Editing a nanobody against PqqD

The surface this nanobody covers is a stretch of beta strand and the helices beside it on bacterial coenzyme PQQ synthesis protein D (PqqD). All structures and outcomes here come from computer prediction rather than measurement, so real binding may differ.

Target sequence: MNLELNTRIVRIADLMTTSVDKEIIIMNLAKNNYVALDDIGRRIWAILENPCRIDELCQQLSQEYKTDLAQVTADVLPFLNELQAEGLVCTADEV

Starting nanobody: QVQLQESGGGLVQAGGSLRLSCAASGSIAGADALGWYRQAPGKQREFVAISRPGMSIYAGSVKGRFTISRDNAKNTVYLQMNSLEPEDTAVYYCNVELGGRDYWGQGTQVTVSA

The predicted pose of the binder on its target:
Amino acid sequence: MNLELNTRIVRIADLMTTSVDKEIIIMNLAKNNYVALDDIGRRIWAILENPCRIDELCQQLSQEYKTDLAQVTADVLPFLNELQAEGLVCTADEV
Amino acid sequence: QVQLQESGGGLVQAGGSLRLSCAASGSIAGADALGWYRQAPGKQREFVAISRPGMSIYAGSVKGRFTISRDNAKNTVYLQMNSLEPEDTAVYYCNVELGGRDYWGQGTQVTVSA
């Protein structure tokens, strides 16, 4: 279950979320915990409302935040792997 | 090798607040994860909060009352605990994942009286 640059991912539907200050709080009832996403993580979460390839996500963030694509990719992949490990995103490999 | 020392614990009445500090002997800027765990008498150590780049994860039992943070300039991890309940009474341990290794403090006692 390793995410690759050509993988399409999307956030899990019907999660209970709320906004507090500048963070999004996601209730993870399956694991009895909750996840707080900061400013950049909140932006990624919003983009993943619709299926998105990881390489396209990284390119969009690189342009949006004017940050080197290689650095963005190195930061985004571990973040996405953690969201997947928490069960908050899934792969969308449908044709 | 990193050594961690927790402080800020003590006795507090229900509804009160405490801020725990965890001072590291070296830089924590590159840490993979920073965390707080707690252990009440006769119970297993349980996860409280973990901070990773871009996200923080909290145990459901702390229900939005606790916030993990860091100050890289001071090499310190914090746990802000608000609206404390007697069930929060425990020894609280700081954890840092750095360079593929886990480092743990010796713990600080938090006691919440009714």

Numbering runs sequentially along each chain, with no antibody scheme. The binder's CDR2 loop lies along the target's strand, making backbone hydrogen bonds to Tyr34, Ala36 and, just beyond, Asp38. Each candidate is built on the best design so far, the incumbent, and replaces it only by doing better.

Problem: Binder Ser56, in CDR2, makes a backbone hydrogen bond with target Ala36. Would you keep S56M or drop it?

Solution: Keep it; predicted binding improves, making this the incumbent. Methionine forms the same backbone bond, so the contacts don't explain the gain.

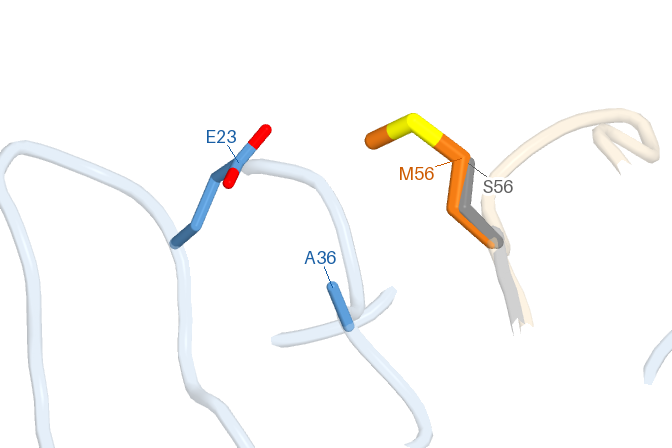
S56M near target Glu23 and Ala36, with the old side chain gray, the new one orange and target residues blue. Here and below, any dashes link polar atoms that lie close in one sampled model; the text counts only contacts that most of the models share.

Problem: Binder Tyr58, also in CDR2, pairs its backbone with target Tyr34. Would you expect Y58E to loosen the hold?

Solution: No, the predicted hold is about the same. Glutamate keeps the backbone bond, which probably matters more here than the side chain.

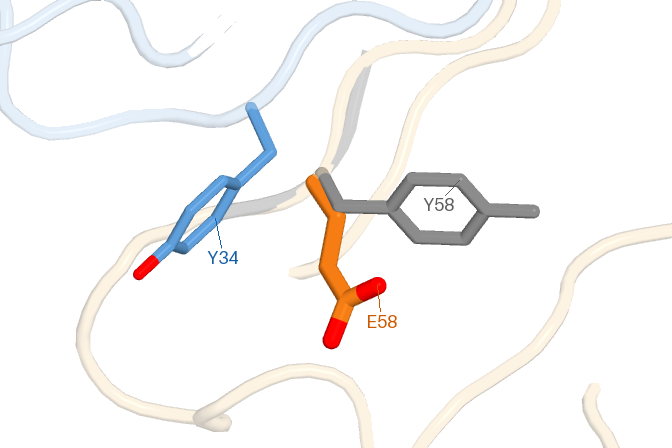
Y58E beside target Tyr34.

Problem: Binder Met55 rests against target Val35, Leu37, Phe79, Glu82 and Leu83. Is M55D affinity-enhancing, affinity-reducing or neutral?

Solution: Strongly affinity-reducing, by prediction. The variant has no reliable modelled placement, so its contacts are unknown. A negative charge among greasy side chains, next to a glutamate, is probably costly.

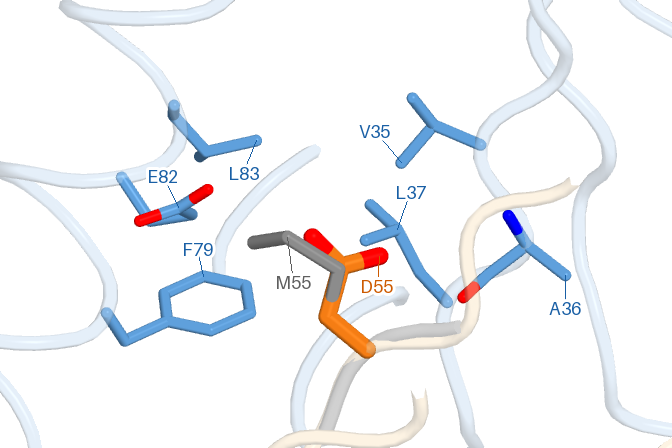
M55D laid onto the earlier design's pose, with target Val35, Leu37, Phe79, Glu82 and Leu83.

Problem: Binder Gly54, in CDR2, has only a backbone bond to target Asp38. Should G54V be kept or dropped?

Solution: Drop it; predicted binding suffers badly. Valine keeps the bond and touches target Asp38, Ile40, Gly41 and Phe79, yet added contact doesn't help. Branching so close to the backbone may fit poorly here.

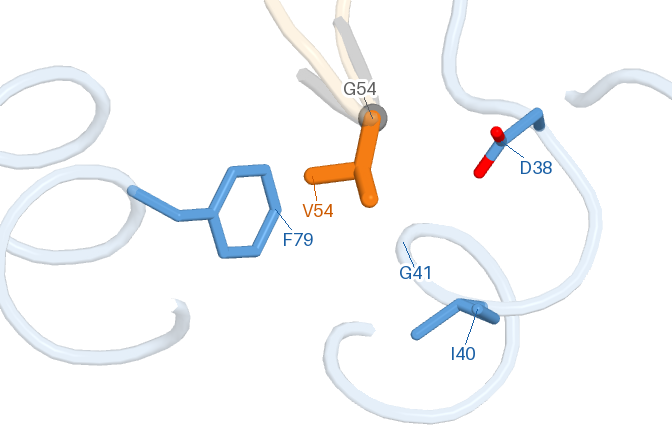
G54V with target Asp38, Ile40, Gly41 and Phe79.

Problem: G54F replaces that same glycine, backbone-bonded to target Asp38, with an aromatic residue. Does the hold loosen?

Solution: No, it is predicted to tighten, and G54F joins the incumbent. The bond survives, and the ring reaches target Ile40, Ile44, Asp75, Val76 and Phe79. Covering this largely hydrophobic patch between helices likely outweighs binder Met55 losing touch with target Leu37 and Leu83.

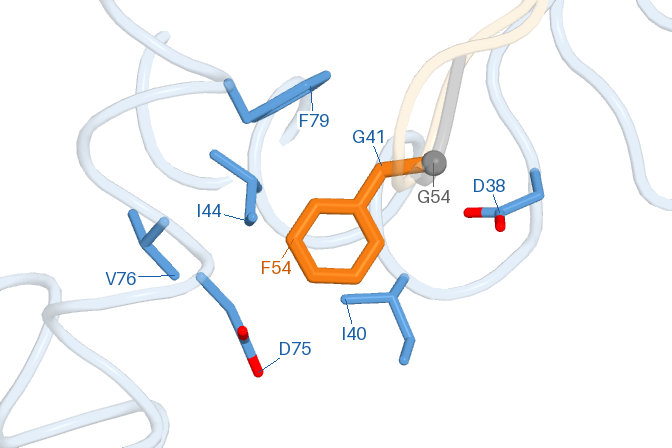
G54F with target Asp38, Ile40, Ile44, Asp75, Val76 and Phe79.

Problem: Binder Ile57, in CDR2, lies against target Asn33, Val35 and Glu86. Classify I57T as affinity-enhancing, affinity-reducing or neutral.

Solution: Neutral, as modelled. Threonine touches only target Asn33, while binder Met55 regains target Leu83. The isoleucine's extra packing seems dispensable.

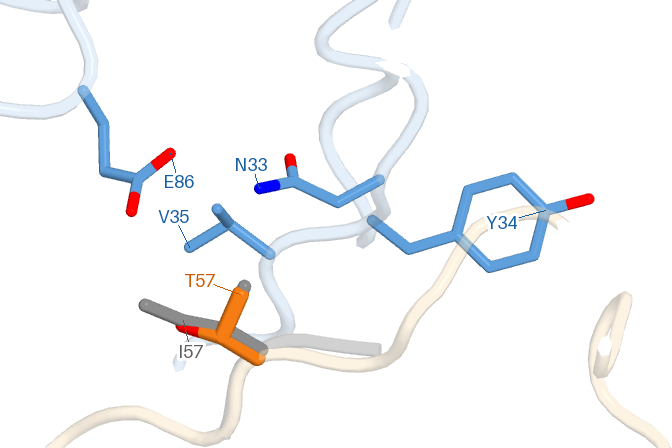
I57T with target Asn33, Val35 and Glu86.

Problem: Binder Ala29, in CDR1, has no consistent target contact, while Met55 touches target Val35, Phe79 and Glu82. Would you keep A29S with M55A?

Solution: Drop the pair; predicted binding falls sharply. Ser29 also makes no consistent contact, and Ala55 reaches only target Phe79. Binder Lys63 picks up target Met27 and Tyr34, while Met56 loses packing against target Ala36. Space left empty at 55 is the likely cause, though neither edit is isolated.

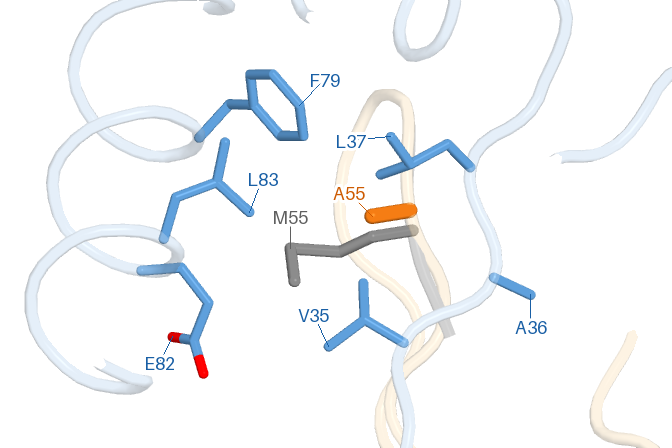
M55A with target Val35, Phe79 and Glu82.

Problem: Binder Phe54 covers the patch between the target's helices, and Ile57 touches target Asn33, Val35 and Glu86. Would F54K with I57L loosen the hold?

Solution: Yes, the predicted hold is far looser. Lys54 keeps the backbone bond and touches target Asp38, Ile40 and Phe79, but misses Ile44, Asp75 and Val76. Leu57 retains only target Glu86. Both give up hydrophobic contact, so either could contribute.

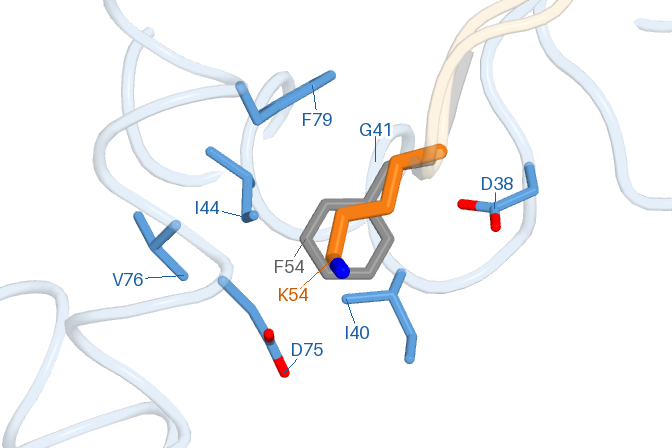
F54K with target Asp38, Ile40, Ile44, Val76 and Phe79.

Problem: F54Q, on its own, replaces the binder ring that touches target Ile40, Ile44, Asp75, Val76 and Phe79. Is it enhancing, reducing or neutral?

Solution: It greatly reduces predicted affinity. Glutamine keeps the backbone bond but rests only on target Asp38 and Phe79. Binder Met55 recovers target Leu37 and Leu83, apparently too little to make up for uncovering the patch.

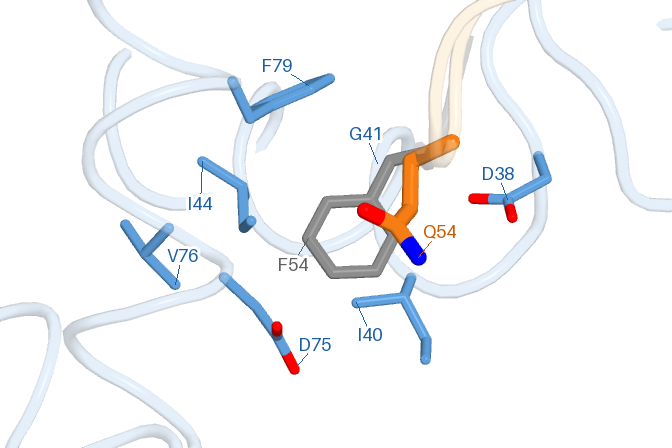
F54Q with target Asp38, Ile40, Ile44, Val76 and Phe79.

Problem: F54R replaces the same ring on the hydrophobic patch, and Y58M replaces a binder tyrosine lying against target Tyr34. Keep the pair or drop it?

Solution: Either way; predicted binding hardly shifts, so the incumbent stays. Arg54 touches target Asp38, Ile40 and Phe79 and forms a salt bridge with Asp38, while Met58 keeps only its backbone bond. The bridge, absent from the lysine variant, may offset the lost ring, though the pairing leaves that uncertain.

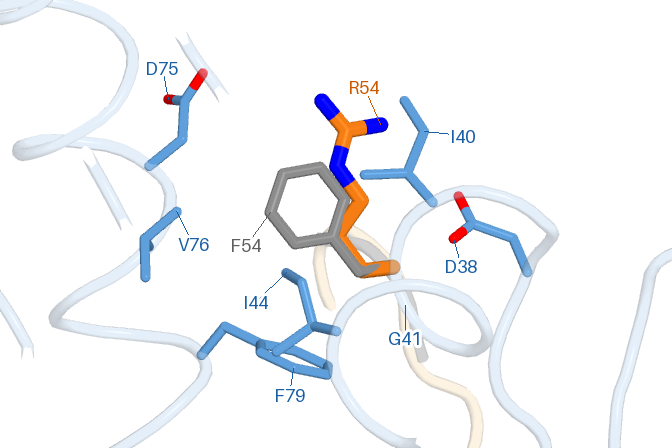
F54R with target Asp38, Ile40, Ile44, Val76 and Phe79.

Problem: I57R puts a positive charge where binder Ile57 meets target Asn33, Val35 and Glu86. Would you expect a looser hold?

Solution: Yes, it loosens in the prediction. Arginine keeps those contacts and adds salt bridges to target Glu82 and Glu86, and binder Pro53 and Lys63 gain contacts too. None of this explains the loss, though arginine might compete with binder Arg52 for target Glu82.

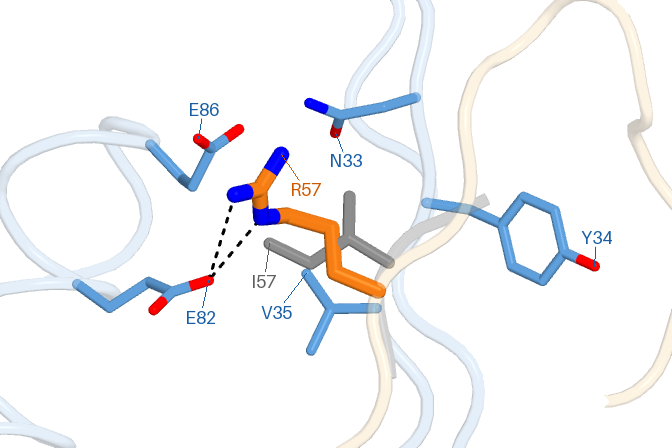
I57R with target Asn33, Val35, Glu82 and Glu86.

Problem: Binder Ile57 touches target Asn33, Val35 and Glu86, and Tyr58 lies against target Tyr34. How would you classify I57M with Y58F?

Solution: Neutral for computed affinity. Met57 trades target Asn33 for Glu82, and Phe58 keeps both the backbone bond and the packing with target Tyr34. These conservative swaps seem to preserve the fit.

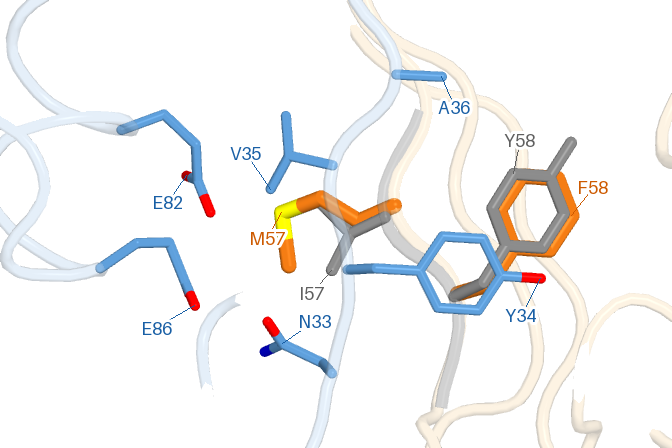
I57M and Y58F with target Asn33, Tyr34, Val35, Glu82 and Glu86.

Problem: Binder Met55 touches target Val35, Phe79 and Glu82, and Tyr58 touches target Tyr34. Is M55F with Y58F one to keep?

Solution: Drop it; predicted binding suffers. Phe55 keeps methionine's contacts and adds target Leu37, while Phe58 behaves like the tyrosine. A rigid ring may suit the space at 55 less well than flexible methionine, but that edit is never tested alone.

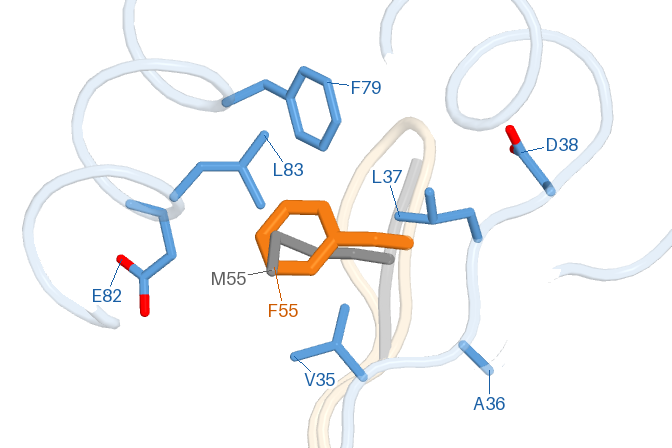
M55F with target Val35, Leu37, Phe79 and Glu82.

Problem: Y58M, now by itself, removes the binder ring lying against target Tyr34. Does that loosen the hold?

Solution: No, the modelled hold is essentially unchanged. The backbone bond persists, although the ring's packing goes, binder Met55 loses target Val35, and framework Gly64 loses its hydrogen bond to target Tyr34. The ring appears optional.

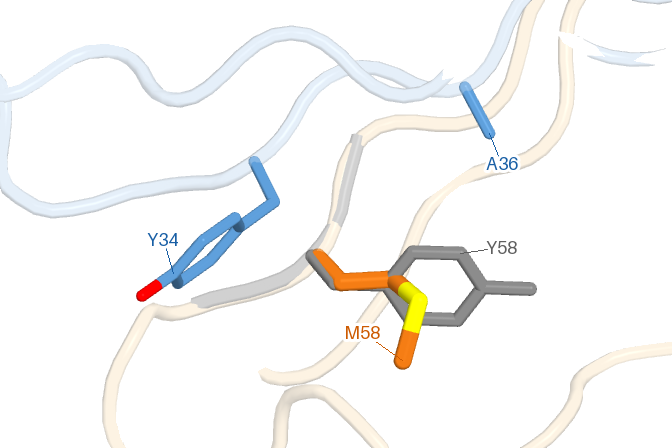
Y58M with target Tyr34 and Ala36.

Problem: Binder Ala33, in CDR1, has no consistent target contact, and Pro53, in CDR2, only grazes target Phe79. Classify A33G with P53K.

Solution: Affinity-enhancing, by prediction, and both edits enter the incumbent. Lys53 lies against target Asp75 and forms a salt bridge with it, while Gly33 has no consistent contact. Binder Lys63 gains target Met27 and Tyr34, as it did in some weaker candidates. The new charge pair is the likeliest reason, but the edits are not separated.

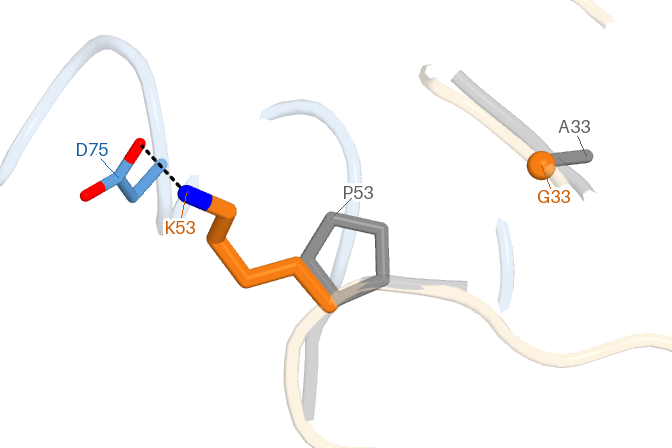
The P53K and A33G candidate, with target Asp75.

Problem: Binder Phe54 still touches target Ile40, Ile44, Asp75, Val76 and Phe79. Would you keep F54N or drop it?

Solution: Either way; predicted binding is about level, and Phe54 stays. Asparagine touches target Asp38, Ile40 and Phe79 and adds a hydrogen bond to Asp38 beyond the backbone one. As with arginine, and unlike glutamine or lysine, an extra bond to that aspartate may compensate for the ring.

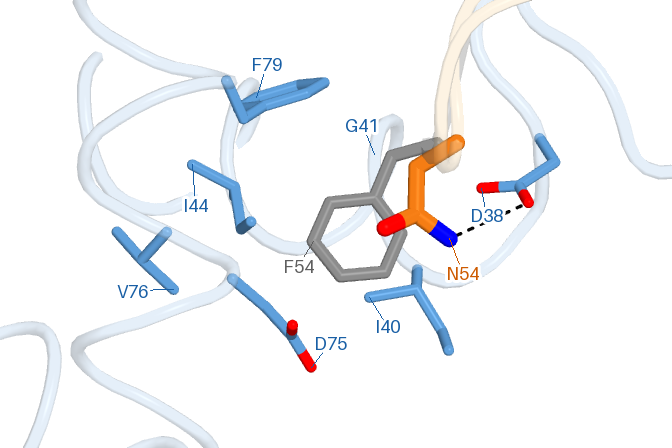
F54N with target Asp38, Ile40, Ile44, Val76 and Phe79.

Problem: Binder Ile57 now touches target Asn33, Val35, Glu82 and Glu86. Would trimming it with I57V loosen the hold?

Solution: No, the predicted hold barely moves. Valine keeps target Asn33 and Val35 and lets go of both glutamates, suggesting that brushing against them contributes little.

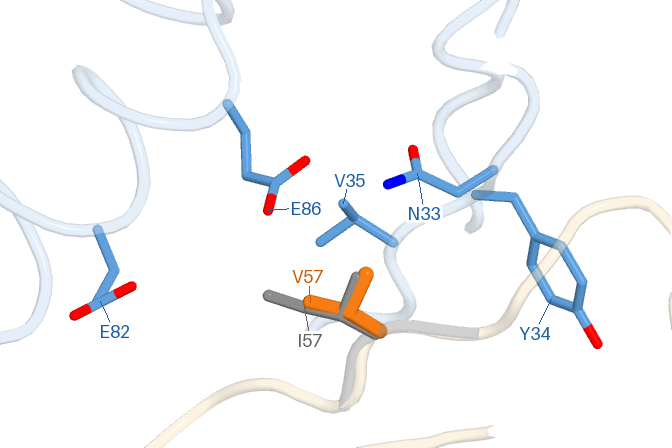
I57V with target Asn33, Val35, Glu82 and Glu86.

Problem: Y58F alone removes the hydroxyl from the binder ring against target Tyr34. Is it enhancing, reducing or neutral?

Solution: Neutral, as computed. The packing and backbone bond both remain, so the hydroxyl seems unnecessary.

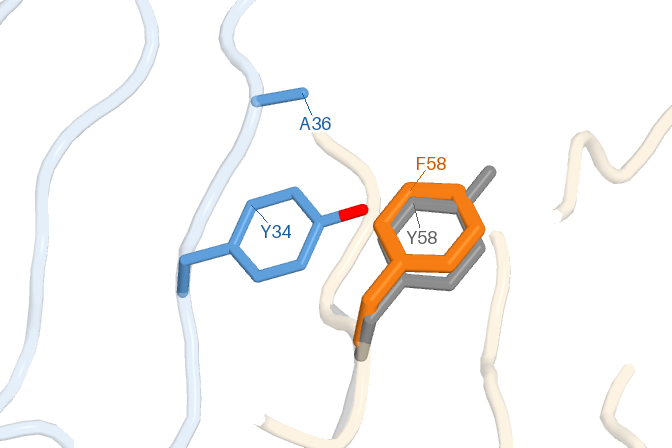
Y58F with target Tyr34 and Ala36.

Problem: Binder Arg52, in CDR2, lies against target Glu82 and forms a salt bridge with it. Keep R52D or drop it?

Solution: Drop it; predicted binding is far weaker. Aspartate scarcely reaches target Glu82, binder Tyr58 loses its packing on target Tyr34, and binder Lys63 loses target Met27 and Tyr34. Turning attraction into repulsion probably unsettles the wider interface.

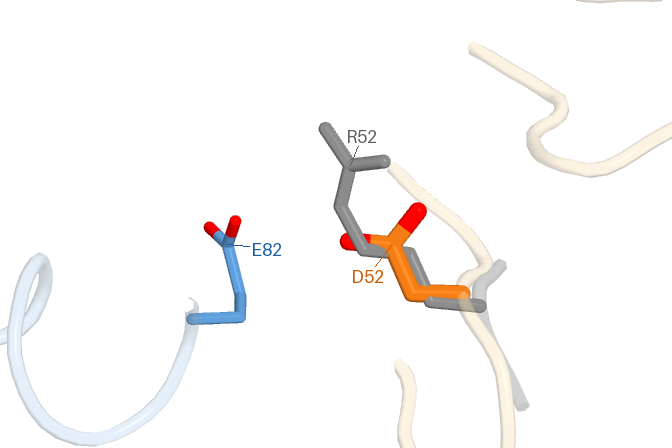
R52D beside target Glu82.

The best design carries A33G, P53K, G54F and S56M. Its interface is confidently modelled, and it is predicted to bind far better than the starting nanobody.

Final sequence: QVQLQESGGGLVQAGGSLRLSCAASGSIAGADGLGWYRQAPGKQREFVAISRKFMMIYAGSVKGRFTISRDNAKNTVYLQMNSLEPEDTAVYYCNVELGGRDYWGQGTQVTVSA

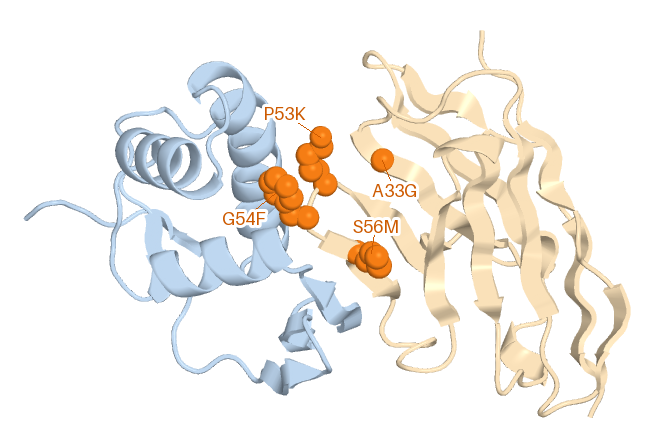
The final complex, with the target pale blue, the binder pale orange and side chains that differ from the start as orange spheres.

The predictions favor a binder whose backbone pairs with target Tyr34, Ala36 and Asp38, with binder positions 52 to 55 carrying the key side chains. They favor arginine at 52 facing target Glu82, and lysine at 53 facing target Asp75, the latter tested only alongside Gly33. Position 54 does well with phenylalanine on the patch around target Ile40, Ile44, Val76 and Phe79, though a side chain that bonds to target Asp38 can roughly match it. Position 55 prefers methionine against target Val35 and Phe79. Methionine also beats serine at 56, for unclear reasons. Position 57 accepts several uncharged residues, and 58 tolerates every replacement tried.

The predictions argue against aspartate at 52 or 55, valine or glutamine at 54, and arginine at 57. Lysine at 54 and alanine or phenylalanine at 55 are also suspect, although each appears only with another edit.